Student: The target is UPF0235 protein COT27_02950, from the Patescibacteria group: MTINVKVKTKARENKIKKISANEYSIKTTAVPEKGKANKAIIKILAEELGVAKSRMRIVNGEKSRNKVMEIV

The starting nanobody is: QVQLQESGGGLVQAGGSLRLSCAASGITLSNLVVAWYRQTPGKQRERIAIIFDRGNQLYVDSVKGRFTISRDDAKNTMYLQMNSLIPEDTAVYYCNLARRIGDSAEEFWGRGTQVTVSS

Predicted structure:
């Protein structure tokens, strides 16, 4: 099972929007460097779903605006 | 002690329906991640449906539109409604709960119930 996430970094606010059952849009204030945005995306999505952060990982698109997330 | 007790499995003809139940004791289902898995002999156990703590639901493509995961918190029971069954759905079905503890999860498993779909 995977969730597709479209990301905007350096946004004015953190925001998450559900597009469909397996697709989300995330805006983050985090900068796109040294995994900072990726850590913020994991935190934001885990809180939205109500799932432990340790169960979320990026399996594709680690440096891309279009990420594939897996629930472990 | 946490226990999960599955019921509702059995033999059904293709095109038929079954409803699986999983009653939980020793733990309250509210605010948990709940899921159904299935396993055929020689294959890894596969998660086929999930409800996240916040209520979002996901399904694998092979069951989407045919299976519905649900829960009744008042009865402390979760369900899998399986419609339009096909022989490829033949498997042992397991219920699963996950409780968030900090950044990690603690999981609990049922013993499984057999579903057999004849052609």

Tutor: Every structure and binding outcome here is computed rather than measured.

Student: Numbering sequentially along each chain, the first step puts threonine in place of Gln57 and asparagine in place of Ser104. Gln57 grazes the target's Ala21, and Ser104 its Ala52 and Ser54. Is this a better binder?

Tutor: Yes, it's predicted to be better, and becomes the parent. Asn104 hydrogen-bonds to the target's Ser54, while Thr57 stays peripheral. That bond may help, as may a new salt bridge from binder Arg54 to target Glu48.

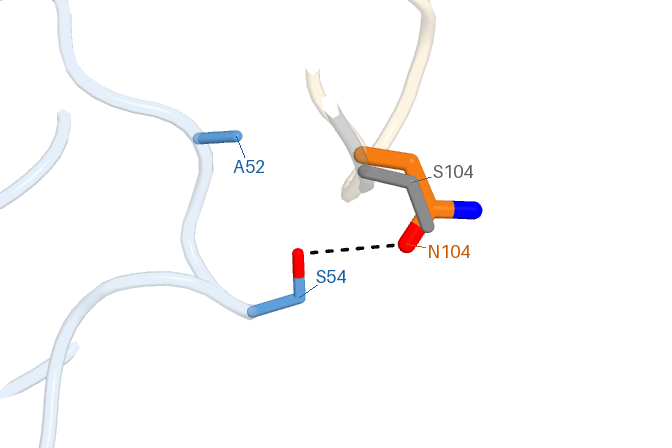
Asparagine in place of Ser104 near target Ala52 and Ser54, with the old side chain gray, the new orange and target residues blue. In every panel, a dashed line is a polar contact in that particular model; the description keeps to bonds found in a majority of the models.

Student: Next come leucine in place of Asp53, which rests on target Gly50, and serine in place of Ala105, which rests on target Arg55. What happens to affinity?

Tutor: Predicted affinity rises, and both mutations stay. Leu53 keeps the Gly50 contact and adds a backbone hydrogen bond with target Leu49; Ser105 only brushes the target. Removing a charge beside this uncharged patch may help.

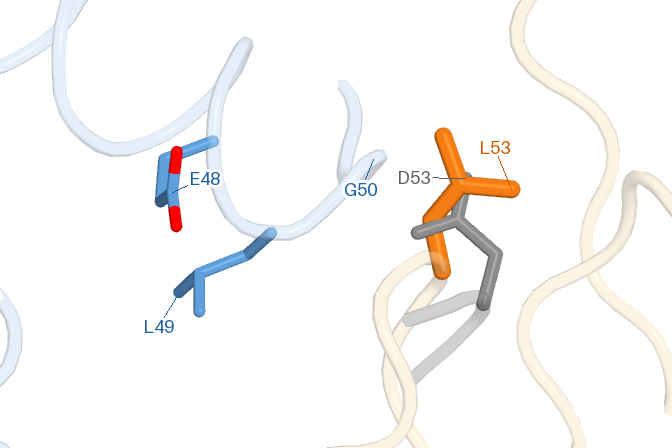
Leucine in place of Asp53, near target Glu48, Leu49 and Gly50.

Student: Take tyrosine in place of Leu58 and arginine in place of Tyr59. Leu58 nestles against target Ile3, Ala21 and Asn22; Tyr59 skims target Met1. Would the grip tighten or loosen?

Tutor: It's predicted to loosen greatly, so the parent stays. No reliable binding arrangement emerges, leaving no contacts to interpret. Tyrosine may be too bulky for leucine's niche.

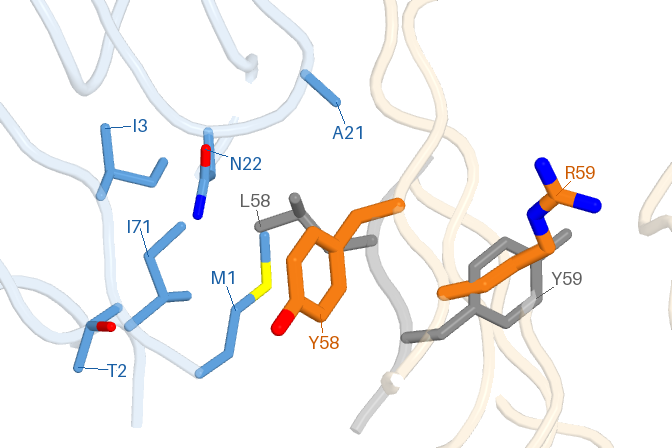
Tyrosine in place of Leu58 and arginine in place of Tyr59, near target Met1, Ile3, Ala21 and Asn22.

Student: Characterise phenylalanine in place of Leu53 with lysine in place of Asn56. Leu53 meets target Leu49 and Gly50; Asn56 hydrogen-bonds to target Lys18, Tyr24 and Ala21.

Tutor: Strongly unfavourable in the prediction, so both are dropped. Phe53 loses the backbone bond, and Lys56 brings a positive charge close to Lys18 while keeping only the hydrogen bond to Ala21. Repulsion is a plausible contributor.

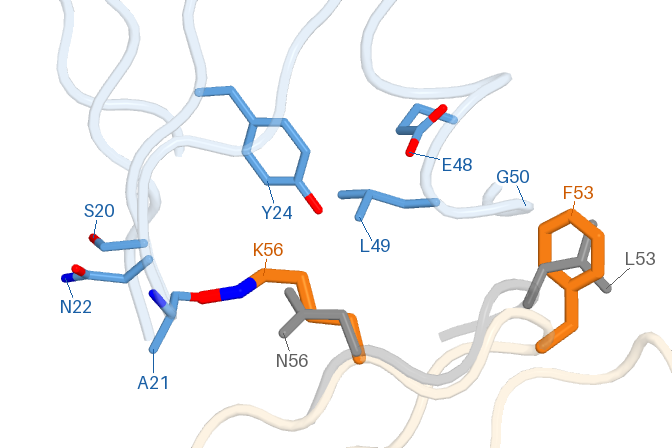
Phenylalanine in place of Leu53 and lysine in place of Asn56, near target Ala21, Tyr24, Leu49 and Gly50.

Student: Consider lysine in place of Asn31, asparagine in place of Leu32 and aspartate in place of Ala98. Only Ala98 reaches the target, grazing its Arg55. Does binding improve or worsen?

Tutor: Modelled binding improves, giving a new parent. Asp98 forms a salt bridge with Arg55, as does the binder's Glu107, while positions 31 and 32 still make no lasting contact. Charge pairing is the likeliest explanation, though it isn't isolated.

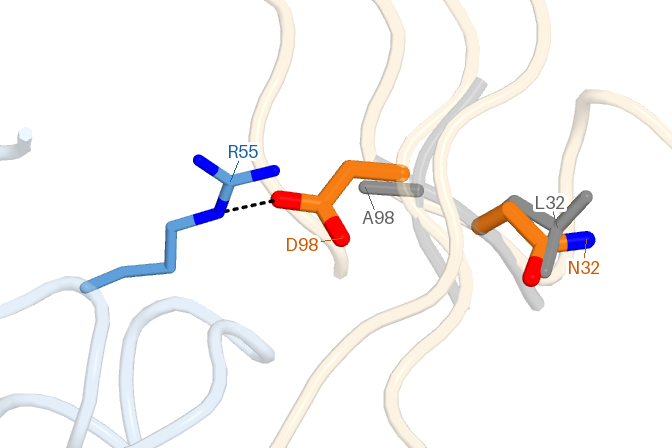
Aspartate in place of Ala98 and asparagine in place of Leu32, with target Arg55.

Student: Now serine in place of Arg54, isoleucine in place of Leu58 and glutamate in place of Asp98. Arg54 pairs with target Glu48, Asp98 with target Arg55, and Leu58 fills its niche, now including target Met1. Is this version better?

Tutor: No, it's predicted to bind more poorly and is discarded. Ser54 loses the salt bridge, while Ile58 and Glu98 keep their partners. The lost bridge or a subtler change in fit could be responsible.

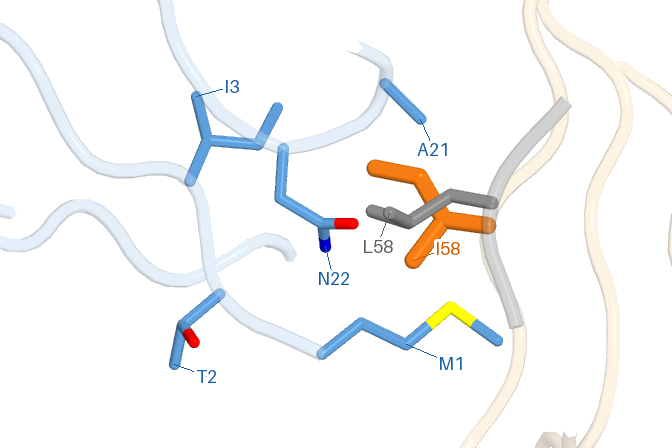
Isoleucine in place of Leu58, near target Met1, Ile3, Ala21 and Asn22.

Student: What happens to affinity with serine in place of Lys31, glycine in place of Arg54 and aspartate in place of Asn104? Lys31 has no steady partner, Arg54 holds target Glu48, and Asn104 bonds to target Ser54.

Tutor: Computed affinity is about unchanged, so the parent stays. Ser31 and Gly54 make no lasting contact; Asp104 keeps the hydrogen bond. Binder Asn56 regains bonds to target Lys18 and Ala21, perhaps compensating. The Glu48 bridge looks dispensable, shifting suspicion in the previous step towards Ile58 or Glu98.

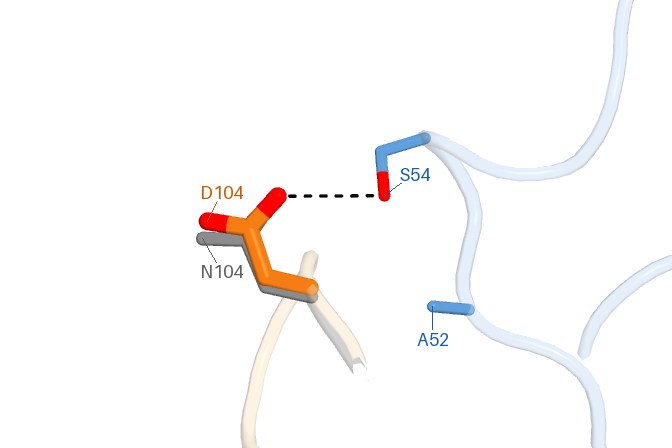
Aspartate in place of Asn104, near target Ala52 and Ser54.

Student: How would the grip respond to isoleucine in place of Val33, which touches target Gly50 and Val51, and histidine in place of Leu58 in its niche?

Tutor: It's expected to loosen sharply, and neither is kept. Ile33 loses Gly50. His58 bonds to the backbone of target Thr2 but leaves Ile3 and Ala21, suggesting that a polar ring is a poor substitute for leucine's packing.

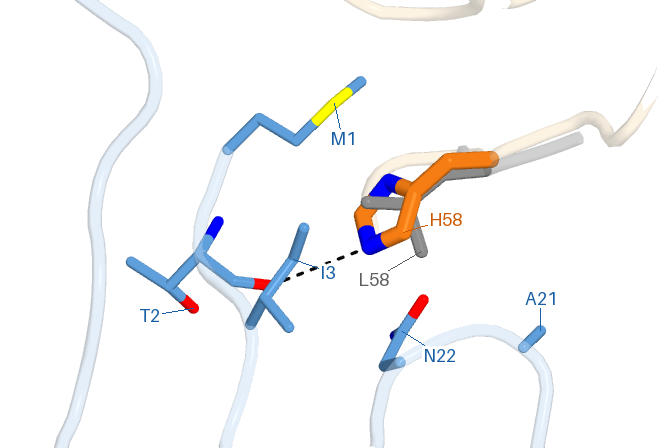
Histidine in place of Leu58, near target Met1, Thr2, Ile3, Ala21 and Asn22.

Student: Characterise valine in place of Ile50, isoleucine in place of Leu53 and tyrosine in place of Leu58. Ile50 lies against target Met1, Leu53 against target Leu49 and Gly50, and Leu58 in its niche.

Tutor: Very unfavourable for predicted binding; the parent stands. Ile53 keeps its partners, but Val50 scarcely reaches Met1, and Tyr58 retains only Met1. Poorer packing around the start of the target chain probably matters.

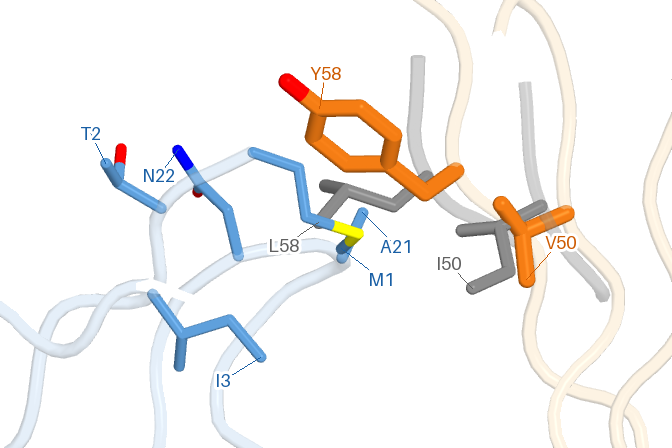
Tyrosine in place of Leu58 and valine in place of Ile50, near target Met1, Ile3, Ala21 and Asn22.

Student: Does binding improve with just glycine in place of Arg54, the partner of target Glu48, and aspartate in place of Asn104, the partner of target Ser54?

Tutor: It looks neutral in the model, so the parent remains. Again the bridge goes and the hydrogen bond survives. Serine in place of Lys31 apparently made little difference earlier.

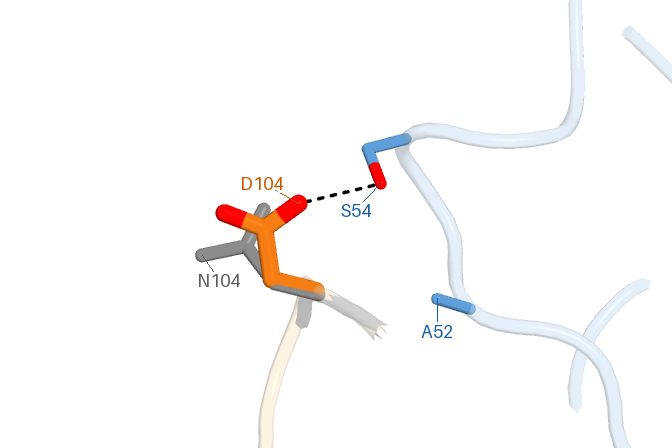
Aspartate in place of Asn104, beside target Ala52 and Ser54.

Student: Take isoleucine in place of Val33, beside target Gly50 and Val51, and proline in place of Ser105, which now hydrogen-bonds to target Arg55. Is that a better binder?

Tutor: No, it's predicted to be far poorer and is set aside. Ile33 only skims the target, Pro105 loses contact, and binder Arg47 slips off target Ile71 and Val72. Extra bulk at 33 or a stiffened loop may disturb the fit.

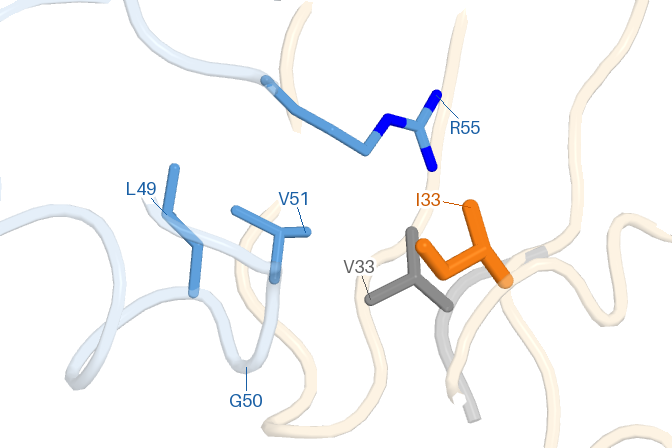
Isoleucine in place of Val33, near target Gly50, Val51 and Arg55.

Student: What do threonine in place of Tyr59 and asparagine in place of Arg100 do to affinity? Tyr59 skims target Met1; Arg100 pairs with target Glu47 and leans on its Val51 and Ala52.

Tutor: They leave predicted affinity about level and aren't adopted. Thr59 makes no steady contact. Asn100 hydrogen-bonds to the backbone of target Gly50 and Ala52, possibly offsetting the lost salt bridge.

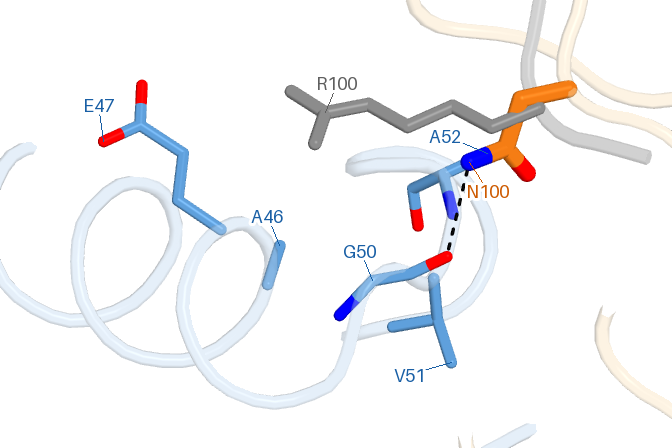
Asparagine in place of Arg100, near target Glu47, Gly50, Val51 and Ala52.

Student: Would the grip tighten with glycine in place of Arg54 and tyrosine in place of Asn104, whose partners are target Glu48 and Ser54?

Tutor: The prediction shows little change, so the parent holds. Gly54 is out of contact and Tyr104 only brushes target Ala52 and Ser54. Even the hydrogen bond from position 104 seems optional.

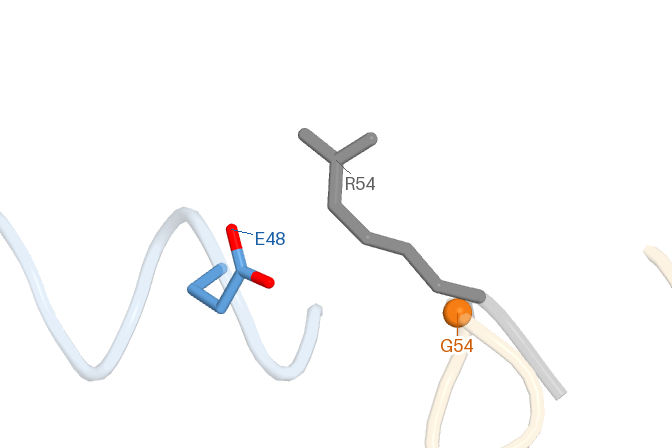
Glycine in place of Arg54, with target Glu48.

Student: Characterise methionine in place of Arg100 with glutamate in place of Asp103. Arg100 meets target Glu47, Val51 and Ala52; Asp103 pairs with target Lys53 and bonds through its backbone to target Ser54.

Tutor: Unfavourable: modelled binding suffers, and both are dropped. Met100 keeps the packing without the salt bridge, and Glu103 keeps its partners. Since position 100 has already lost that bridge harmlessly, the contacts don't readily explain this.

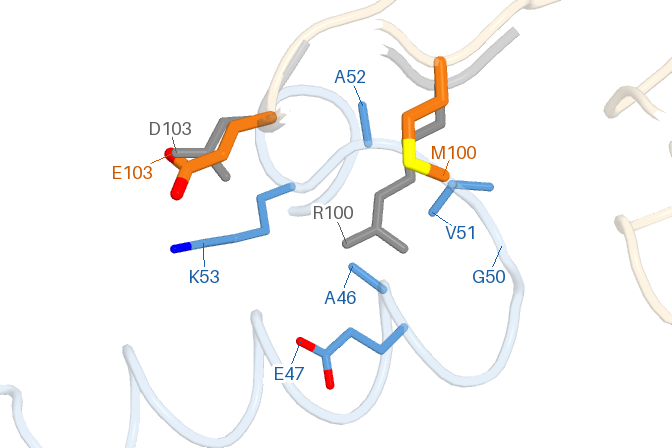
Methionine in place of Arg100 and glutamate in place of Asp103, near target Glu47, Val51, Ala52 and Lys53.

Student: Consider lysine in place of Arg54, threonine in place of Asn56 and tyrosine in place of Leu58. Arg54 holds target Glu48, Asn56 bonds to target Tyr24, and Leu58 occupies its niche. Does binding improve or worsen?

Tutor: It worsens greatly in the model; the parent stays. Lys54 keeps the salt bridge and Thr56 switches to target Lys18 and Ala21. Tyr58 misses target Ile3 and Ala21, again suggesting a ring doesn't fit.

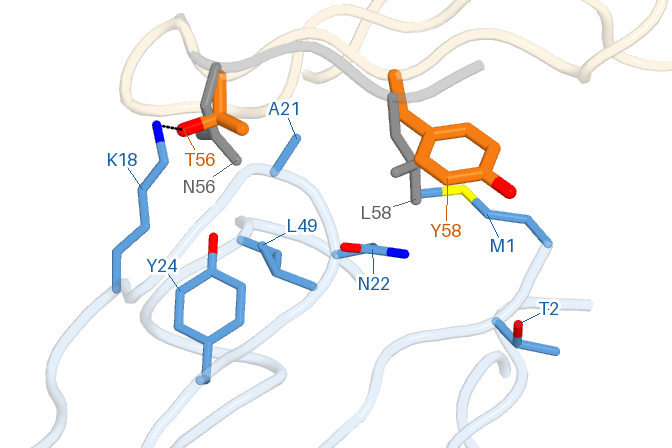
Tyrosine in place of Leu58 and threonine in place of Asn56, near target Met1, Lys18, Ala21, Asn22 and Tyr24.

Student: Is the binder better with leucine in place of Arg100 and glycine in place of Asp103, which pair with target Glu47 and Lys53?

Tutor: No, it's predicted to be on par with the parent, which remains. Leu100 rests on target Val51 and Ala52, and Gly103 just grazes Ala52. Both salt bridges vanish, so they may contribute little, perhaps because water competes for these charges.

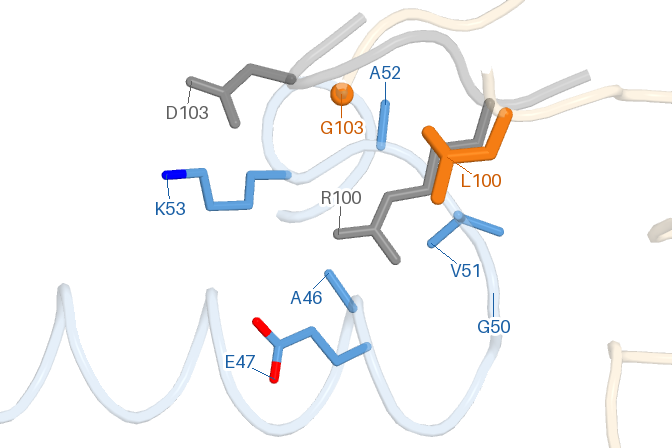
Leucine in place of Arg100 and glycine in place of Asp103, near target Glu47, Val51, Ala52 and Lys53.

Student: What happens to affinity with proline in place of Leu53, which meets target Leu49 and Gly50, and tyrosine in place of Asn56, which bonds to target Tyr24?

Tutor: Predicted affinity rises, and both mutations are kept. Pro53 loses the backbone bond but stays on Gly50. Tyr56 spreads across target Lys18, Glu48 and Leu49 and hydrogen-bonds to Glu48. Broader packing or a loop steadied by proline could explain the gain.

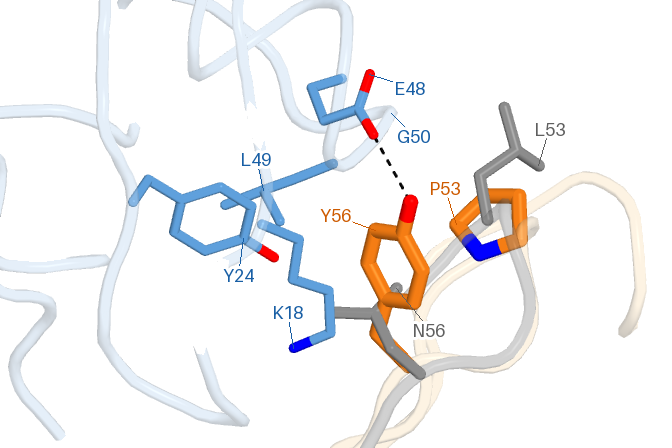
Proline in place of Leu53 and tyrosine in place of Asn56, near target Lys18, Glu48, Leu49 and Gly50.

Student: Which design is best overall?

Tutor: That last one, with a confidently modelled interface and far better predicted binding than the start: QVQLQESGGGLVQAGGSLRLSCAASGITLSKNVVAWYRQTPGKQRERIAIIFPRGYTLYVDSVKGRFTISRDDAKNTMYLQMNSLIPEDTAVYYCNLDRRIGDNSEEFWGRGTQVTVSS

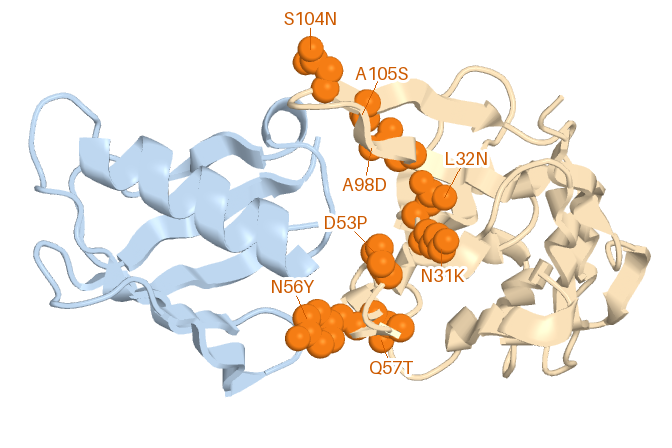
The final complex, with the target pale blue, the binder pale orange and side chains that differ from the start as orange spheres.

Student: So what does this target want from a binder?

Tutor: The predictions favour close, largely nonpolar packing. Binder Leu58 fits against target Ile3, Ala21 and Asn22, and every variant replacing it fares worse, though always alongside other mutations. Binder Arg47, Ile50 and Val60 cover target Met1, while binder Phe52 covers target Leu49, Val51 and Ile71; of these four, only Ile50 is ever varied.

They also favour tyrosine at binder position 56 together with proline at 53, and negative charge facing target Arg55, supplied by binder Asp98 and Glu107 and supported by Ser105's hydrogen bond. Binder positions 54, 100, 103 and 104 make polar contacts but tolerate several replacements.

Above all, they argue against rings at binder position 58. More tentatively, avoid isoleucine at 33, proline at 105, phenylalanine at 53, and a positive charge at 56 beside the target's Lys18.